We start with a 63-residue minibinder that lays two helices against its target, a bacterial CBS domain protein.

The target sequence is: MTISKILSQKGTAVHTARSTMTVEEAIKTMWELEISALVICDDGRRIDGIVSDRGIIRALASQGTEIMGRPIADIMTREVITCRPTDRINDIMAQMTERRIRHFPVVDGEGMLMALVSIGDVVKHRIDQIANDAEHMREYITNAR

The starting design is: SLELIAAFLVFAARFFARDYELGKEEGSEDDKKLMEDFDFMFKELQAALDGNPELKAIYERLQ

The two are predicted to dock like this:
């Protein structure tokens, strides 16, 4: 099972922002849309960075509420680790837990942003696969009369 | 505003808890790593709140 399977179920919509968005605007956007990360793409294609709820919390803890008026470029993660639709889900989950990364942007063959996968997406897929396997076993047992 | 920040932090805490609950069924090694990461993220949240008593008070009210 590859990342493509998750994308077929959740869709490829990804919320992006410009690096000049303020921290306050990012907080409001993430809260209103009920999302935990924004991918920073100034040109709409190349990934410049990622801002997550955890990253904002860390910045608040270290710098206080003074960051609210600053651009997200000041706090964003610039070295973004990405994945491809052909990557195996189990490998991506292992990287998420090992590296403590909760969001993986998905890039196309040219390295351009096409989607975002969260640890919640990966875990939901694994739970859904387990439930589907249990239902398949139940159907086999039921129909084996 | 501090109310907006507090609302965001409450929402983020709920995201952390949801991801943890979804993940704890994955097996012992992955569950252990998720537990450690959750503890770390919670400590970071607590540090942000402890650094601003007014924010902390609003956060606790909104929970």
């Amino acid at each position: 099972m590859t990342i493509s399977k998750i994308l077929s179920q959740k869709g490829t919509a990804v919320h992006t922002a410009r690096s000049t968005m303020t921290v306050e605007e990012a907080i409001k956007t993430m809260w209103e849309l009920e999302i935990s990360a924004l991918v920073i793409c100034d040109d709409g294609r190349r990934i410049d960075g990622i801002v997550s709820d955890r990253g904002i919390i860390r910045a608040l803890a270290s710098q206080g509420t003074e960051i609210m008026g600053r651009p997200i470029a000041d706090i964003m993660t610039r070295e973004v680790i990405t994945c491809r639709p052909t990557d195996r889900i189990n490998d991506i989950m292992a990287q998420m837990t090992e590296r403590r990364i909760r969001h993986f942007p998905v890039v196309d063959g040219e390295g351009m942003l096409m989607a975002l996968v969260s640890i919640g997406d990966v875990v939901k897929h694994r739970i859904d696969q387990i439930a589907n396997d249990a239902e398949h076993m139940r159907e086999y047992i039921t129909n084996a009369r | 505003s501090l109310e907006l920040i507090a609302a965001f932090l409450v929402f983020a805490a709920r995201f952390f808890a949801r991801d943890y609950e979804l993940g704890k069924e994955e097996g012992s090694e992955d569950d252990k790593k998720l537990m450690e990461d959750f503890d770390f993220m919670f400590k970071e949240l607590q540090a942000a709140l402890d650094g601003n008593p007014e924010l902390k008070a609003i956060y606790e009210r909104l929970q």

The binder's first helix runs from a largely hydrophobic patch around target I27, W31 and M68 toward target V123 and I127. Its second helix passes target arginines R54, R58, R100 and R102 and reaches target L60 and A61. All of these structures, and every verdict on whether a change strengthens, weakens or maintains binding, come from computation rather than measurement. Each trial alters the best design so far, which we call the reference.

We begin with A7K, on the first helix, where alanine rests against target W31. The change is predicted to be harmless but no improvement, so the reference stands. Lysine touches the same tryptophan, and its hydrocarbon stem probably supplies what the methyl group does.

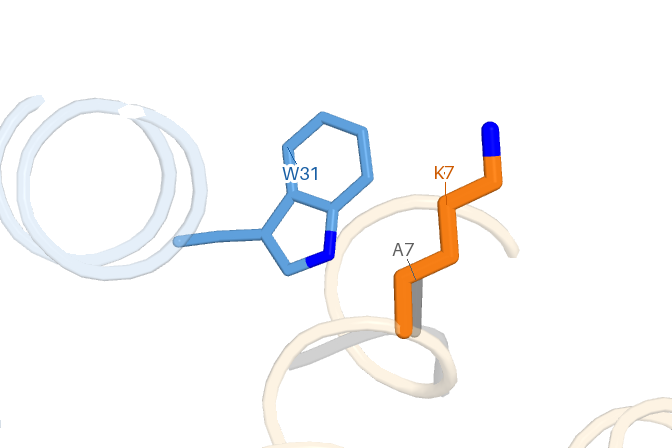
A7K is shown beside target W31, with the old side chain in gray, the new one in orange and the target residue in blue. The close-ups each come from a single predicted structure, whose polar contacts are dashed; the description keeps to bonds found in a majority of the models.

Nearby, I5H replaces an isoleucine that sits against target T65 and M68. The predicted effect is strongly negative, and we keep isoleucine. The variant cannot be placed reliably on the target, so we have no new contacts to inspect. A plausible explanation is that a flat, polar ring suits this greasy surface poorly.

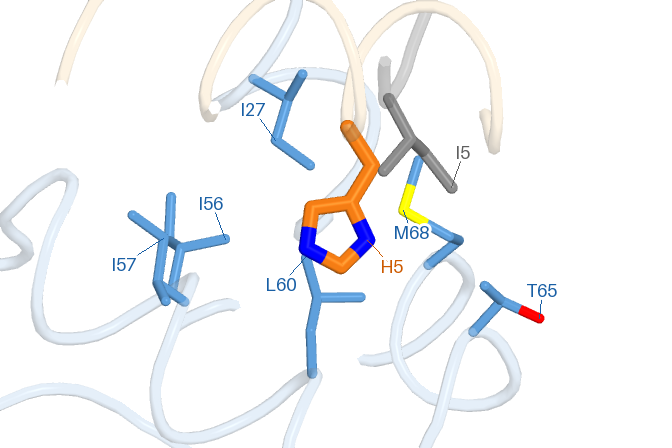
I5H is laid onto the earlier design's pose, among target I27, L60, T65 and M68.

Further along the helix, F16M changes a phenylalanine that meets target D53 and I57. By the score it is level with the reference, which stays. Methionine only grazes target I57 and R102, suggesting that the ring's closer contact is dispensable.

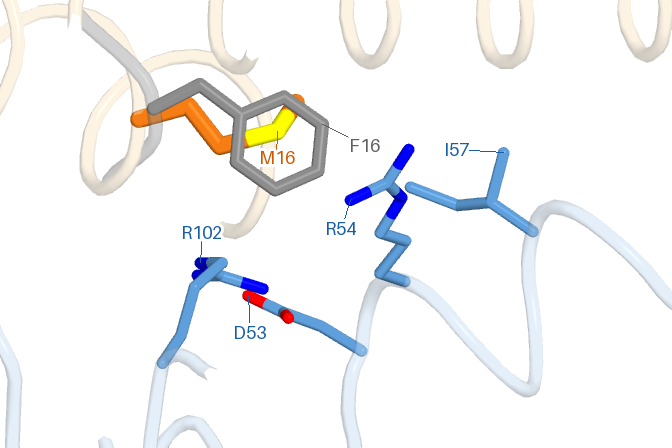
F16M appears with target D53, R54, I57 and R102.

L22W takes us to the end of that helix, where leucine lies on target V123 and I127. The change is computed to be neutral and is set aside. Tryptophan keeps target V123 and trades I127 for G120, so the extra bulk seems to shift the contact without improving it.

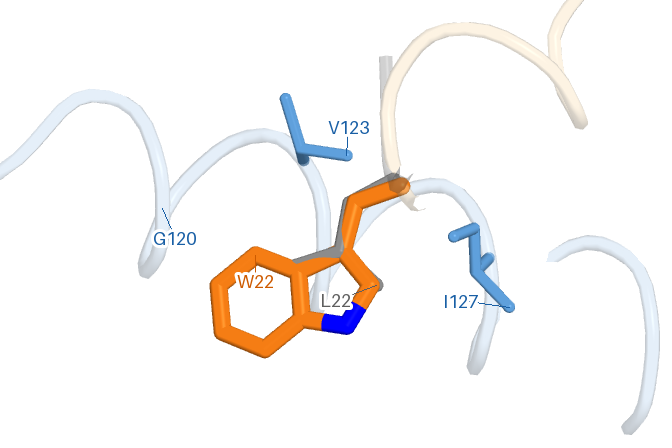
L22W is drawn with target G120, V123 and I127.

Now consider D19H. This first-helix aspartate forms a salt bridge with target R102 and touches target I119. The change is predicted to be harmful, so aspartate stays. Histidine lies against target G120 instead, while binder A12 loses target D53 and binder F15 loses target E34 and I35. Replacing the small acid with a ring may both cost the charge pair and unsettle the helix.

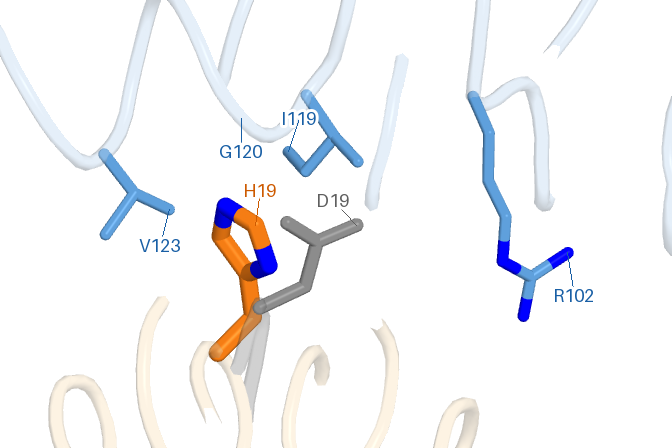
Target R102, I119, G120 and V123 accompany D19H.

In F11Q, the old phenylalanine leans on target W31 and E34 from the middle of the first helix. This change is computed to be favorable, and the variant becomes the reference. Glutamine still touches target W31 and adds a hydrogen bond to the backbone of target M30. The likely advantage is that an amide can satisfy a backbone polar group, which a phenyl ring cannot do.

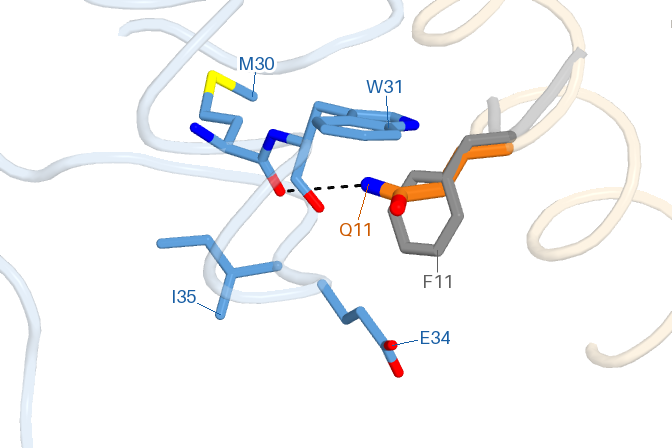
F11Q is shown with target M30, W31, E34 and I35.

With Q11 in place, we turn to E44K on the second helix. Glutamate here makes salt bridges with target R54 and R58 and lies along the latter. The variant is inferior by the score and is dropped. Lysine merely brushes target I57, R58 and A61. Binder D37 also loses its packing against target R100, and binder M41 exchanges target R102 for I57. A positive charge facing arginines probably turns attraction into repulsion.

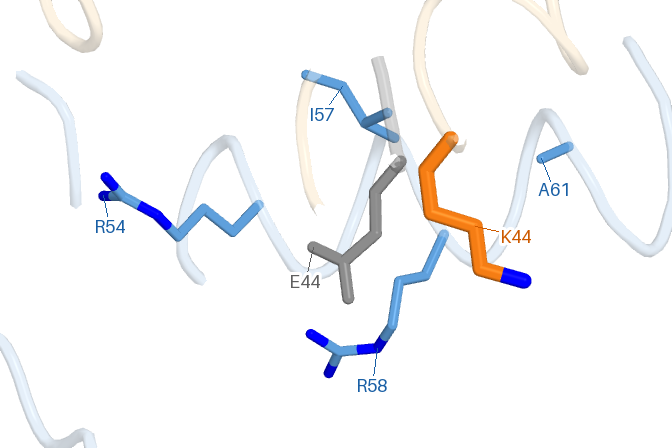
E44K appears among target R54, I57, R58 and A61.

L22P returns to the leucine that touches target V123 and I127. The predicted effect is negligible, and leucine remains. Proline makes only glancing contact with target R126, but binder D19 gains contact with target I119 and G120, and binder Y20 with target I119. Proline usually disrupts helices; perhaps it is tolerated because this helix is about to end and its neighbors compensate.

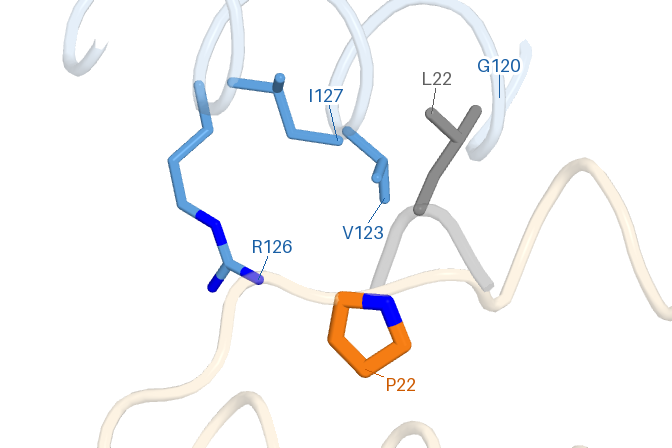
L22P is drawn with target G120, V123, R126 and I127.

Next is F38I, at a second-helix phenylalanine with no consistent target contact. The change is predicted to be helpful, so the reference now carries F11Q/F38I. Isoleucine has no consistent target contact either, yet binder E25 now reaches target I127, and binder D30 reaches target M93. The smaller side chain may let the helices settle differently, though its own contacts do not explain the gain.

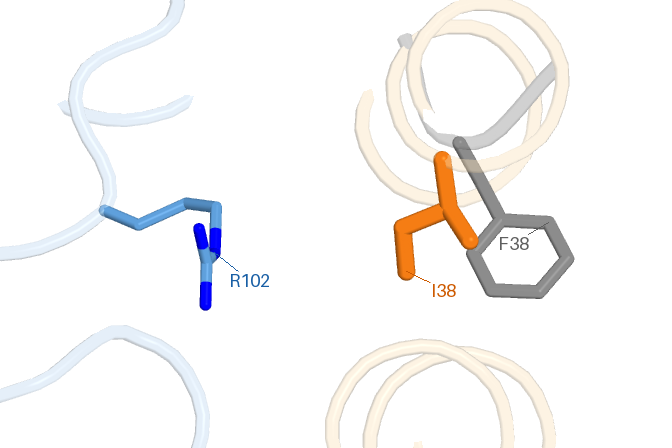
F38I is shown with target R102.

In this reference, binder L22 touches only target V123, and L22K puts a lysine there. The two designs are comparable by the score, so we keep leucine. Lysine preserves the valine contact, presumably through its stem, while binder E26 loses a salt bridge with target R126 at no evident cost.

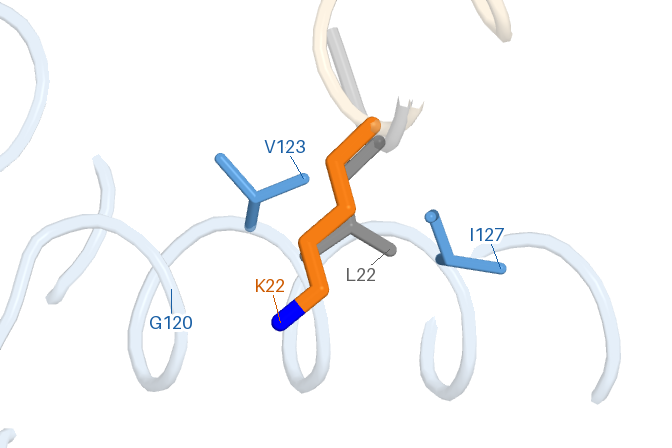
Target G120, V123 and I127 are drawn around L22K.

One position along, G23A replaces a glycine that has no regular partner on the target. The change is computed to make little difference and is not retained. Alanine skims target V123, and binder L22 regains target I127. Alanine generally suits a helix better than glycine, but any such benefit seems too small to register.

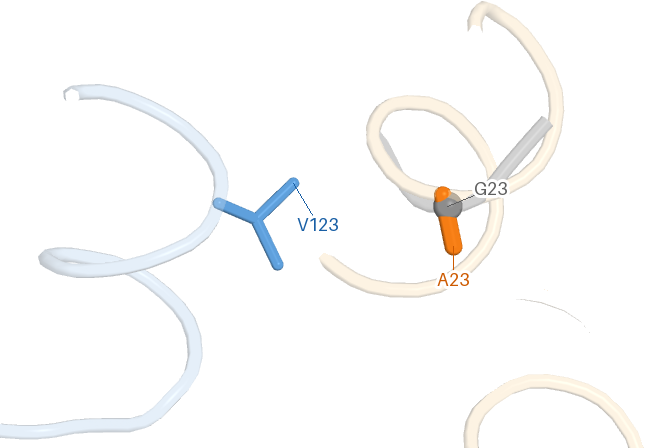
G23A appears beside target V123.

E44D revisits the glutamate paired with target R54 and R58. This change is predicted to be harmless, without displacing the reference. Aspartate keeps both salt bridges and still lies against target R58. Taken together with the lysine trial, this suggests that charge matters more here than side-chain length.

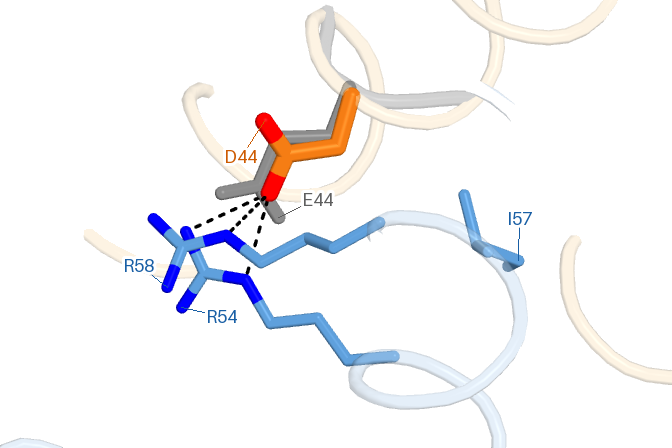
E44D is shown with target R54, I57 and R58.

D31N alters an aspartate early in the second helix that pairs with target R126. The predicted effect is neutral, and aspartate stays. Asparagine touches target V123, while binder D30 takes over the salt bridge and gives up its hydrogen bond to target T97. Binder E26 also gains target V123 as binder L22 loses it. The neighboring acid appears to cover for the missing charge.

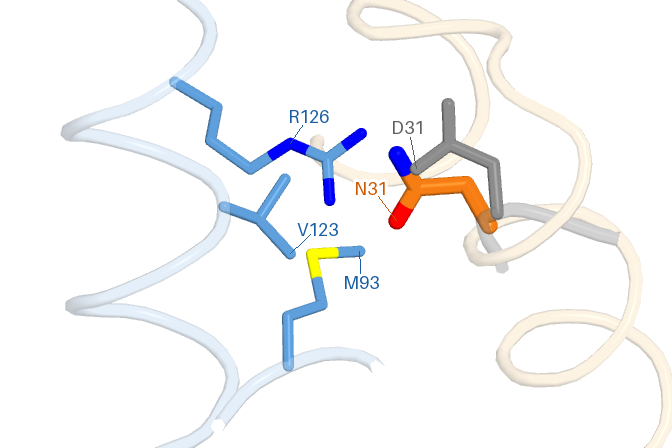
D31N is drawn with target M93, V123 and R126.

M41I changes a second-helix methionine lying against target R54 and R102. By the score it is neither superior nor inferior, and the reference holds. Isoleucine touches only target R54, which suggests that methionine's longer reach contributes little.

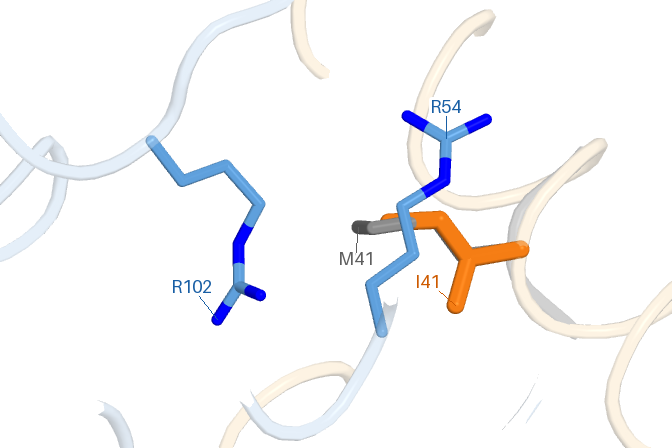
Target R54 and R102 are shown with M41I.

Near the start of that helix, D30E lengthens an aspartate that touches target M93 and hydrogen-bonds to target T97. It is computed to be neutral, so we leave it behind. Glutamate sits only loosely by target M93, A94 and T97, while binder L22 picks up target I127. Either the hydrogen bond is worth little or the added packing offsets its loss.

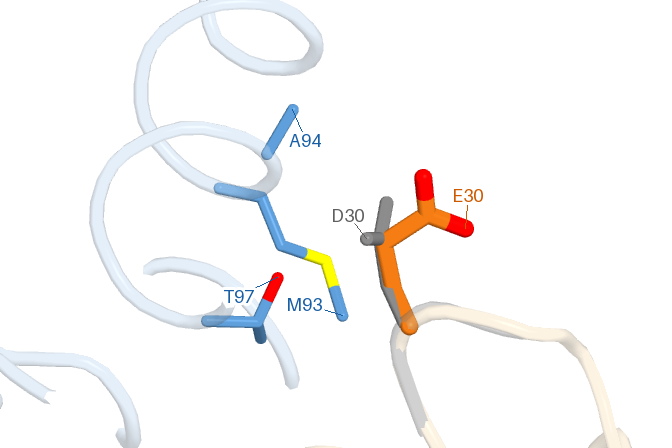
D30E appears with target M93, A94 and T97.

Back on the first helix, F8S replaces a phenylalanine nestled among target I27, M30, D53 and I56. The change is predicted to be harmless, though it is not carried forward. Serine makes faint contact with target I27 and W31, and binder L9 gains target L60. The contacts do not really explain why losing so much packing costs so little.

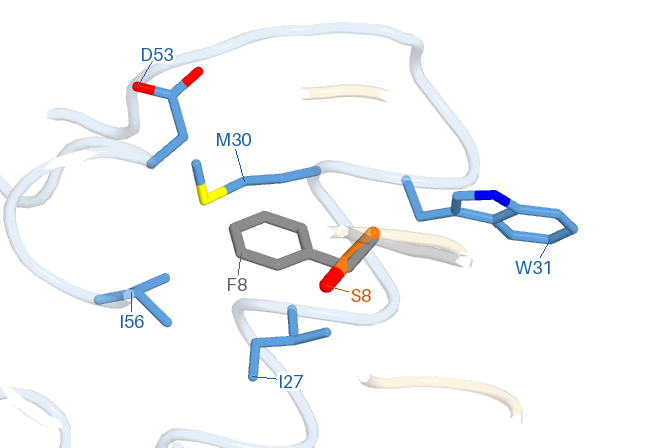
F8S is shown among target I27, M30, W31, D53 and I56.

E26D lies in the loop between the helices, where glutamate touches target R126 and I130 and forms a salt bridge with that arginine. The variant roughly ties with the reference by the score, so glutamate remains. Aspartate gives up the packing but keeps the salt bridge, so the extra length appears unnecessary.

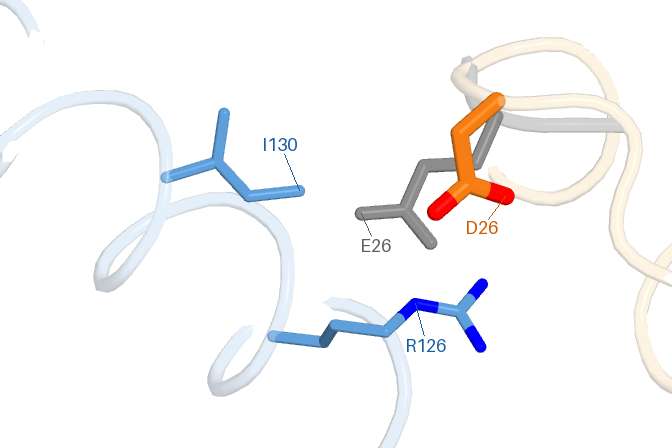
E26D is drawn with target R126 and I130.

I5M brings us back to the isoleucine against target T65 and M68. The predicted effect is neither positive nor negative, and the reference is unchanged. Methionine meets target I27, L60 and M68, while binder L2 picks up target T65. Unlike histidine, it keeps the position nonpolar, which is probably why it is tolerated.

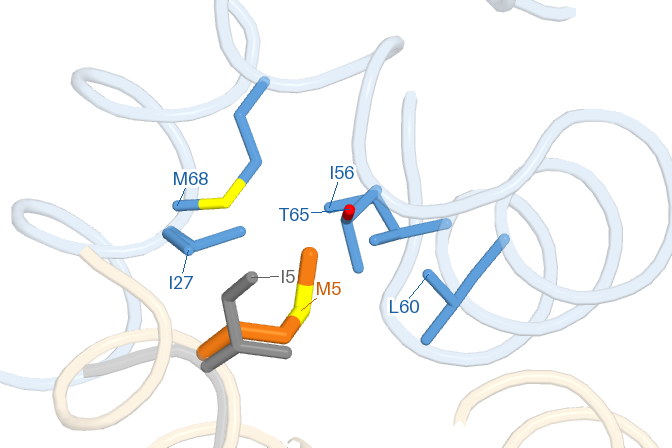
I5M appears with target I27, I56, L60, T65 and M68.

The best design overall is therefore F11Q/F38I, which is far superior to the starting design by the score and has a confidently predicted interface.

Its sequence is: SLELIAAFLVQAARFFARDYELGKEEGSEDDKKLMEDIDFMFKELQAALDGNPELKAIYERLQ

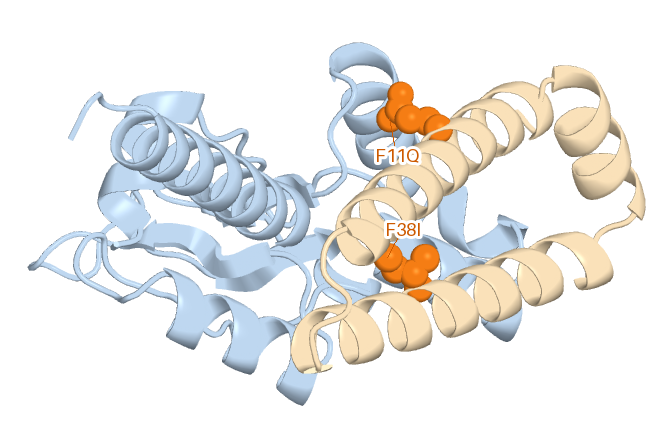
The whole final complex is shown with the target in pale blue, the binder in pale orange and the side chains changed by F11Q/F38I as orange spheres.

So what does this target want from a binder? On the first helix, the predictions favor a nonpolar side chain at position 5, isoleucine or methionine, against the patch around target M68. At position 11 they favor glutamine, which can both lean on target W31 and hydrogen-bond to the backbone of target M30. On the second helix they favor an acid of either length at position 44, facing target R54 and R58. They also prefer isoleucine to phenylalanine at position 38, a reminder that a residue can matter without lying against the target.

The changes to avoid, according to the predictions, are histidine at binder position 5 above all, then lysine at 44 and histidine at 19. That last preference comes from the starting design; in the final one, binder D19 no longer makes a steady target contact. Binder positions 7, 8, 16, 22, 23, 26, 30, 31 and 41 accept the changes tried, one at a time, with position 22 taking very different side chains. Even the well-packed binder F8 can be replaced, so the priority for predicted binding is to match the chemistry at the sensitive sites: nonpolar against the hydrophobic patch, an amide toward the target backbone, and a negative charge toward the arginines.